# Nanobody design against 4a-hydroxytetrahydrobiopterin dehydratase

Target, 4a-hydroxytetrahydrobiopterin dehydratase from Thiotrichaceae: MADSSDLTDWRIDNKPPVMTKRYEFESYDKTRLFVNALADLSENTGYFPNLTFSQTQATVTIFTDEPKLGDKEFDFALDTDKIGSQYSKISVSNYD

Starting nanobody, numbered sequentially along the chain: EVQLVESGGGLVQPGGSLRLSCAASGVTPEDSIMGWFRQAPGKGREFVATHRNTANGDRTNYADSVKGRFTISRDNAGNSVYLQMNSLRAEDTAVYYCLFFDIDPDVGGILRSYWGQGTQVTVSS

All structures and binding effects described here were computed, and only experiments could confirm them.

Trial 1. R59K, L99I, P105G and G109D together weakened the modelled interaction. In the starting binder, Arg59 of CDR2 formed salt bridges with target Asp40 and Glu43. In CDR3, Leu99 and Pro105 lay against target Phe48 and Phe53, respectively, and Gly109 shared a backbone hydrogen bond with that same Phe53. The variant could not be placed reliably, leaving the responsible edit unknown. The starting design remained the current lead.

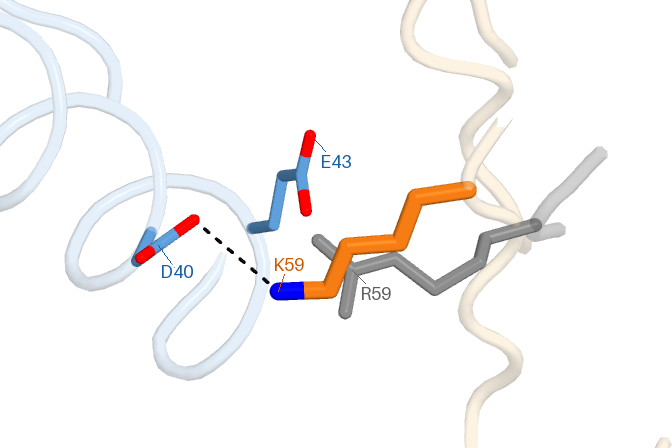
R59K beside target Asp40 and Glu43, with the old side chain gray, the new one orange and target residues blue. Only one of the repeated predictions is pictured each time, with dashes for its possible hydrogen bonds; the text goes by what most predictions agree on, which may be fewer bonds.

Trial 2. For L99V and G108L, both in CDR3, the predicted effect was strongly negative. Binder Leu99 had rested on target Phe48, while Gly108 only grazed target Phe53. Valine may have been too short to cover Phe48, or leucine may have restricted the loop, but no dependable binding geometry emerged to test either idea.

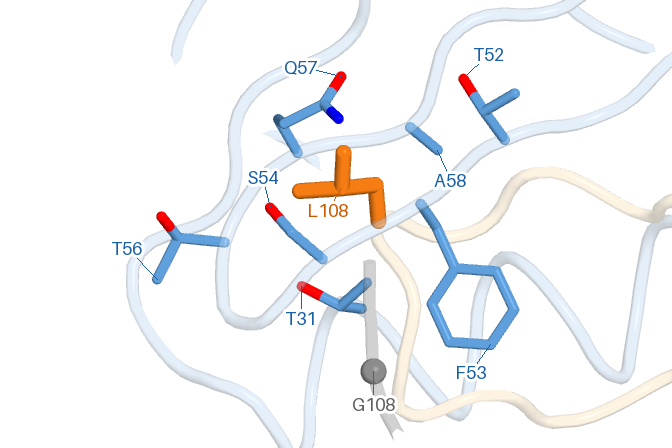
G108L, overlaid on the earlier pose, near target Thr52, Phe53 and Ser54.

Trial 3. The combination of P29S, F101M, I103L and R112G was computed to be highly unfavorable. Binder Pro29, in CDR1, had no lasting contact with the target. In CDR3, Phe101 had touched target Ala39, Phe48 and Leu51, Ile103 had touched Ala39, and Arg112 had paired its backbone with Leu51. The variant's position was too uncertain to show what became of these contacts.

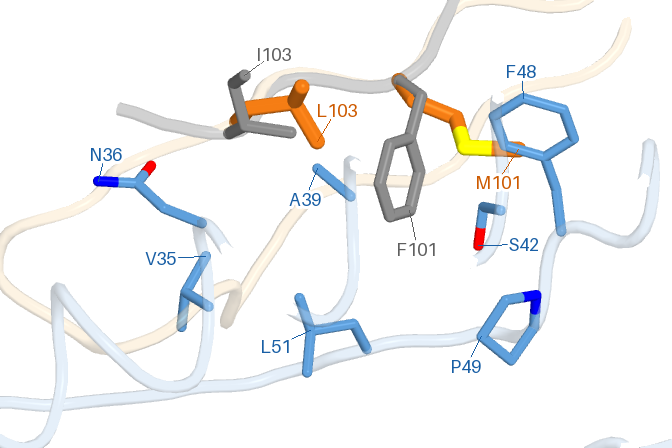
F101M and I103L, overlaid on the earlier pose, near target Ala39, Phe48 and Leu51.

Trial 4. With P105F and L111F, the modelled interaction got weaker. Both original CDR3 side chains had leaned against target Phe53. Two more aromatic rings may have crowded that spot, although the lack of a trustworthy model of the complex left this as conjecture.

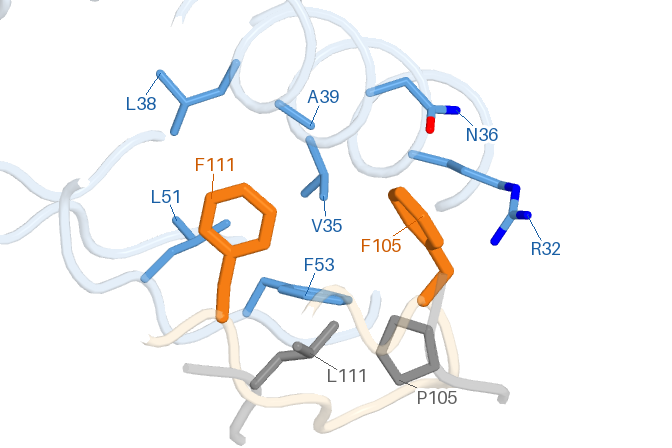
L111F and P105F with target Val35, Leu51 and Phe53.

Trial 5. I33K, T50V, R59D and G109L had a large negative predicted effect. Binder Ile33 (CDR1) and Thr50 (CDR2) had flanked target Phe48, Arg59 had paired with target Asp40 and Glu43, and Gly109 had bonded to the target's strand. An aspartate facing acidic residues and a lysine beside an aromatic patch were both plausible liabilities. No reliable pose was found, and the starting design stayed the current lead.

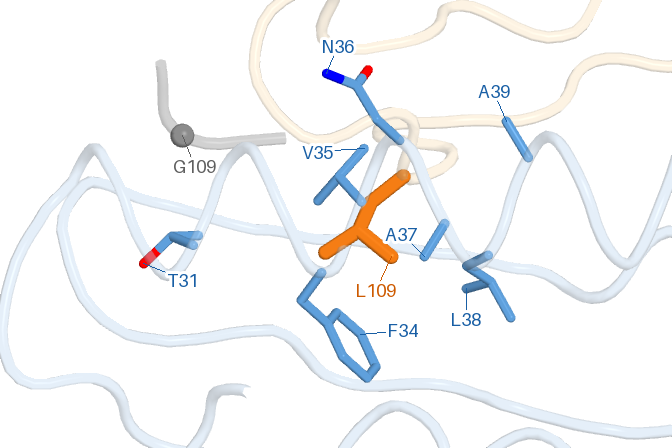
G109L, overlaid on the earlier pose, near target Phe34, Val35 and Leu38.

Trial 6. F101M, I103L, D104E and R112G made the modelled interaction much stronger. Binder Met101 kept contact with target Phe48, and Leu103 reached Val35 as well as Ala39 on the target's helix. Where binder Asp104 had only brushed target Arg32, the longer Glu104 lay against it and hydrogen-bonded to target Tyr28. Backbone pairing with the target's strand also shifted: binder Leu111 replaced Gly109 opposite Phe53, and Ser113 replaced residue 112 opposite Leu51. Three of these edits had appeared in trial 3, so the difference lay in adding D104E, keeping Pro29, or both. This variant became the current lead.

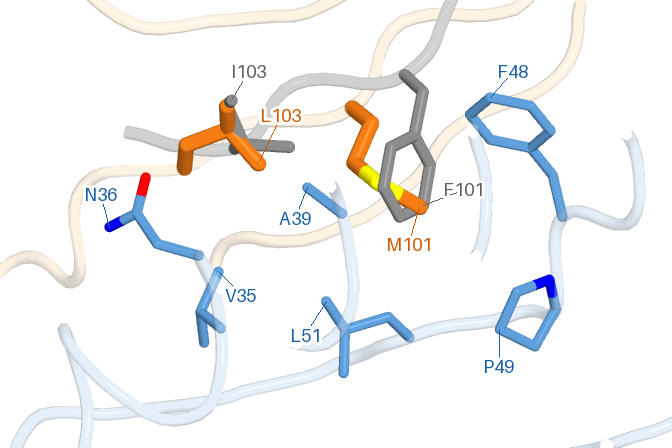
I103L and F101M with target Val35, Ala39 and Phe48.

Trial 7. The CDR3 edits D102Y, L103M, E104V and S113H were computed to be very unfavorable. Binder Tyr102 stayed as peripheral as the aspartate had been, and Met103 traded target Val35 for Asn36. Binder Val104 could not supply the hydrogen bond to target Tyr28, while His113 contacted target Pro49 and Asn50 but lost the backbone pairing with Leu51. Losing polar anchors on both helix and strand probably outweighed the new contacts.

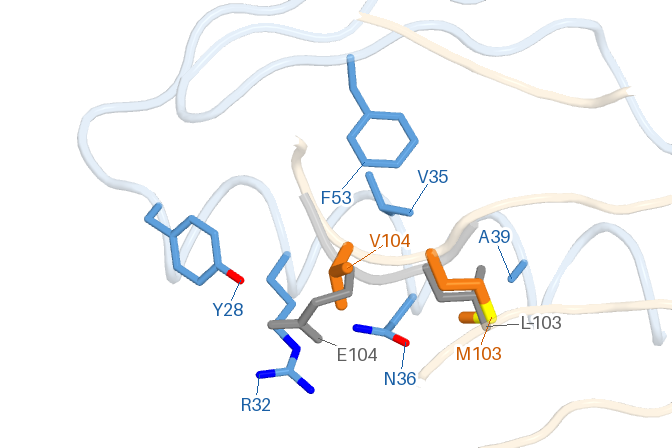
L103M and E104V with target Tyr28, Arg32, Asn36 and Ala39.

Trial 8. E104V with S113G weakened the modelled interaction sharply. Binder Val104 still touched target Arg32 but made no hydrogen bond to Tyr28. Binder Gly113 held no persistent contact where serine had bonded to the backbone of target Leu51, and binder Leu111 lost its side-chain contact with target Phe53. The same two anchors had gone as in trial 7, suggesting that at least one of them mattered.

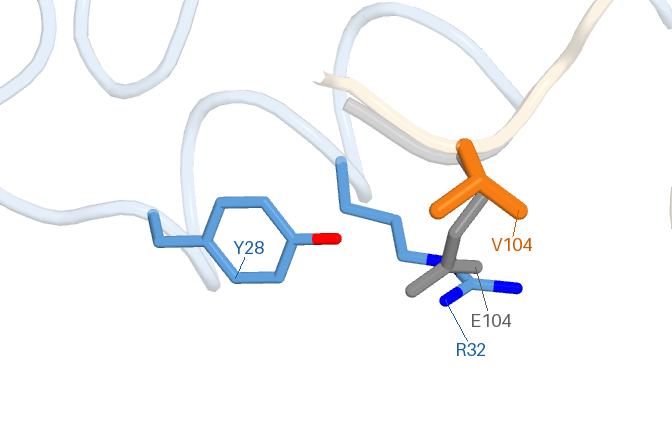
E104V with target Tyr28 and Arg32.

Trial 9. The predicted effect of E104D and G112V was strongly negative. Binder Asp104 kept the bond to target Tyr28 and gained a salt bridge with Arg32. Binder Val112, unlike the loosely placed glycine, nestled against target Leu51 and Phe53 and paired with the Leu51 backbone. However, binder Leu111 lost its backbone bond to target Phe53, and binder Pro105 and Ile110 left target Tyr28 and Thr52, respectively. The local gains may have come at the expense of the whole loop's fit.

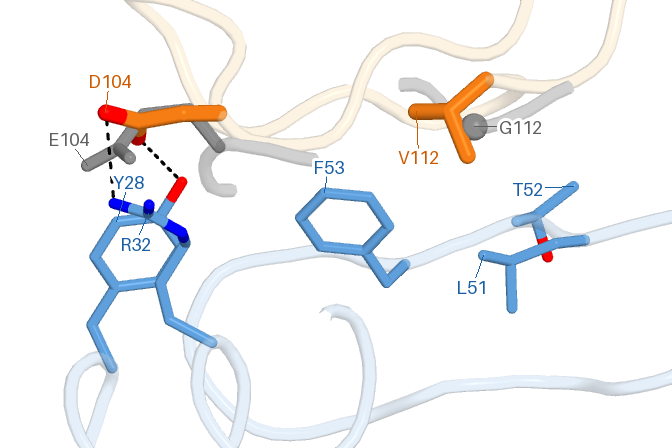
E104D and G112V with target Tyr28, Arg32, Leu51 and Phe53.

Trial 10. R52F and I110L left the modelled interaction far weaker. Binder Arg52, in CDR2, had hydrogen-bonded to target Asn36 and formed salt bridges with Asp40 and Glu43, while binder Ile110 had rested on target Thr52. Phenylalanine offered neither charge nor a side-chain donor, making R52F the likelier cause, but the edits were not separated and the pose was unresolved.

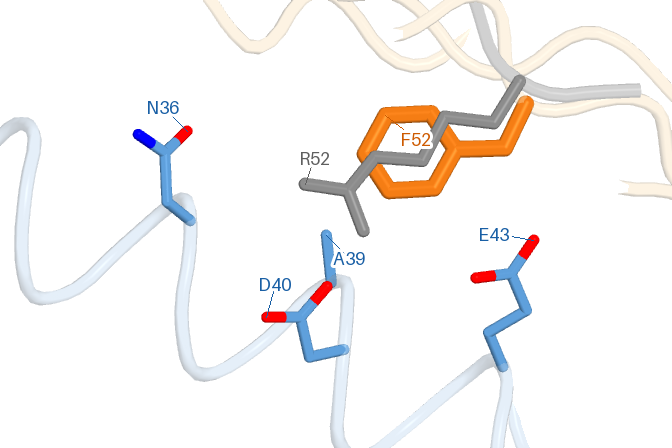
R52F with target Asn36, Asp40 and Glu43.

Trial 11. R59K together with P105L had a positive predicted effect. Binder Lys59 kept the salt bridge to target Glu43 but not to Asp40. Binder Leu105 retained the proline's contacts with target Tyr28 and Phe53, gave up Arg32, and extended to Ser54 and Gln55. It also made a backbone hydrogen bond to Tyr28, possibly helped by the amide hydrogen that proline lacks. Although binder Leu103 drew away from target Val35 and Ala39, the variant became the current lead.

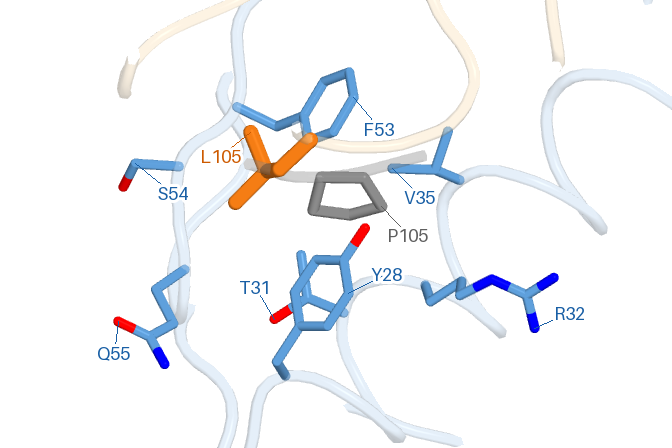
P105L with target Tyr28, Phe53, Ser54 and Gln55.

Trial 12. I110G and L111G were computed to be favorable. Binder Ile110 had by now only skimmed the target, so little was lost there. Binder Gly111 gave up the leucine's side-chain contact with target Phe53 but preserved the backbone bond. Elsewhere, binder Leu103 regained target Val35 and Ala39 and bonded through its backbone to Arg32, while binder Glu104 lost its bond to target Tyr28. Added flexibility may have let CDR3 settle against the helix while holding the strand. Both glycines were carried forward into the current lead.

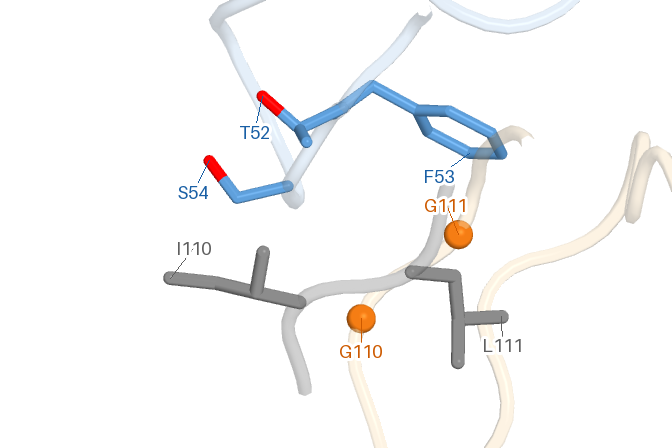
L111G and I110G with target Thr52, Phe53 and Ser54.

Trial 13. After G110N and S113R, the modelled interaction was much weaker. Binder Asn110 remained marginal, like the glycine. Binder Arg113 kept the backbone pairing with target Leu51 and added contacts with Phe48, Pro49 and Asn50. Meanwhile, the binder's framework residues Gln39, Gly44 and Arg45 lost contacts with target Asp65 and Glu66, including a salt bridge. The bulky arginine may have nudged the nanobody away from that acidic loop.

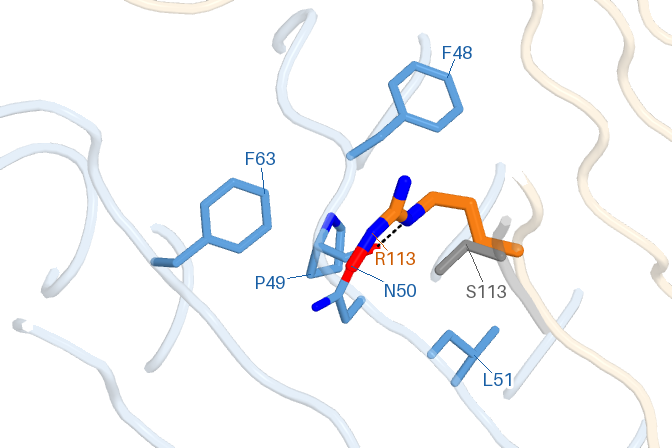
S113R with target Phe48, Pro49, Asn50 and Leu51.

Trial 14. K59R and L105G left the predicted interaction essentially unchanged. Binder Arg59 recovered the salt bridge to target Asp40. Binder Gly105 shed most of the leucine's contacts, although neighboring Glu104 took over backbone bonding to target Tyr28. Gains and losses may have cancelled, or neither position was decisive in this setting. The current lead was retained.

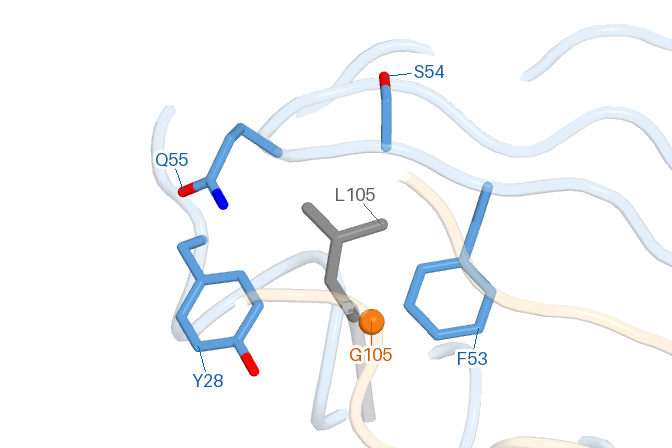
L105G with target Tyr28, Phe53, Ser54 and Gln55.

Trial 15. E104D paired with G111M had a markedly negative predicted effect. The shorter binder Asp104 no longer lay against target Arg32, and Met111 lost the backbone bond to target Phe53. Binder Leu105 moved from target Ser54 toward Thr31, Arg32 and Val35, losing its bond to Tyr28. Since leucine had supported the strand pairing at binder position 111 earlier, size alone was an unlikely explanation, and the loop appeared to have rearranged more widely.

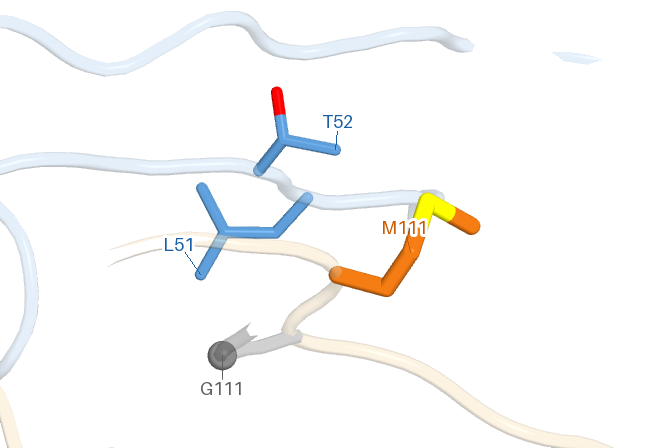
G111M, with the earlier binder overlaid on the new pose, near target Leu51 and Thr52.

Trial 16. L103R and G110S were computed to be about neutral. Binder Arg103 kept contact with target Ala39, gave up Val35 and the backbone bond to Arg32, and hydrogen-bonded to Asn36, which binder Arg52 released. Binder Ser110 stayed peripheral. Arginine's aliphatic stem may have partly stood in for leucine, and the current lead did not change.

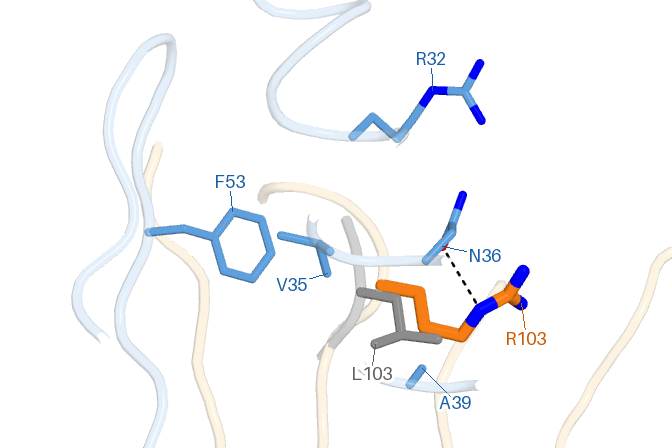
L103R with target Val35, Asn36 and Ala39.

Trial 17. R52H, K59L, L103I and S113P were computed to be highly unfavorable. Binder Arg52 and Lys59 had supplied the positive charge facing target Asp40 and Glu43, Leu103 had covered target Val35 and Ala39, and Ser113 had bonded to the backbone of target Pro49 and Leu51. With no credible pose, the causes could only be inferred: histidine and leucine would largely remove that charge, and proline has no amide hydrogen for strand pairing.

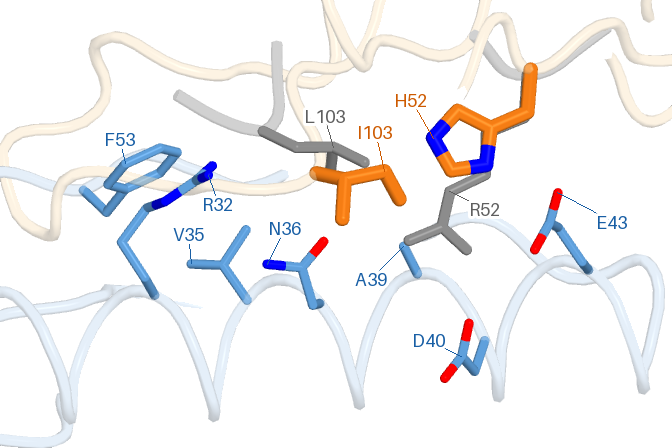
L103I and R52H, overlaid on the earlier pose, near target Val35, Ala39, Asp40 and Glu43.

The best design overall was the current lead from trial 12, carrying R59K, F101M, I103L, D104E, P105L, I110G, L111G and R112G. Its interface was modelled with confidence, and its predicted interaction was far stronger than that of the start.

Final sequence: EVQLVESGGGLVQPGGSLRLSCAASGVTPEDSIMGWFRQAPGKGREFVATHRNTANGDKTNYADSVKGRFTISRDNAGNSVYLQMNSLRAEDTAVYYCLFMDLELDVGGGGGSYWGQGTQVTVSS

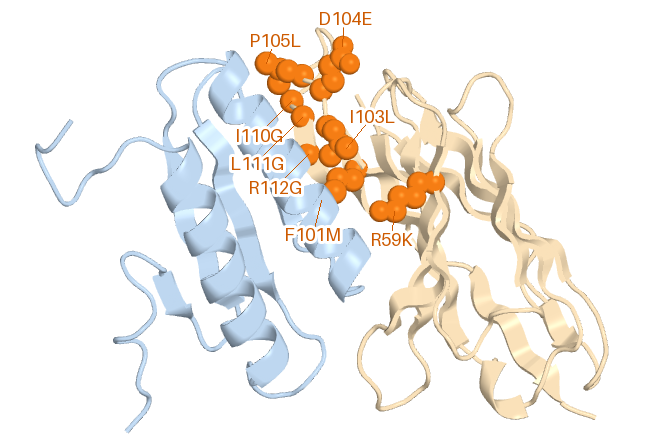
The whole final complex, with the target pale blue, the binder pale orange and side chains that differ from the start as orange spheres.

The predictions favored a binder that covered target Phe48 with uncharged, mostly hydrophobic side chains, here Ile33, Phe37, Thr50, Leu99 and Met101. Target Asp40 and Glu43 called for positive charge, from binder Arg52 and either lysine or arginine at 59. Further along the helix, the favored binder set a long side chain at 103 against target Ala39 and Glu104 against target Arg32. Binder Leu105 fitted between target Tyr28 and Phe53 but was not clearly essential.

At the target's strand, the predictions favored backbone pairing over side-chain bulk: binder Gly111 with Phe53 and Ser113 with Leu51, within a glycine-rich stretch of CDR3. The binder's framework completed the interface, with Gly44 and Arg45 meeting target Glu66 and Asp65.

The changes to avoid, according to the predictions, were removing the charge at binder positions 52 or 59, replacing Leu99, Glu104 or Ser113, and enlarging Gly111 or Gly112. Every edit was tested alongside others, so these remained patterns rather than isolated effects. New contacts at an edited position were a poor guide whenever the strand pairing or framework contacts were lost with them.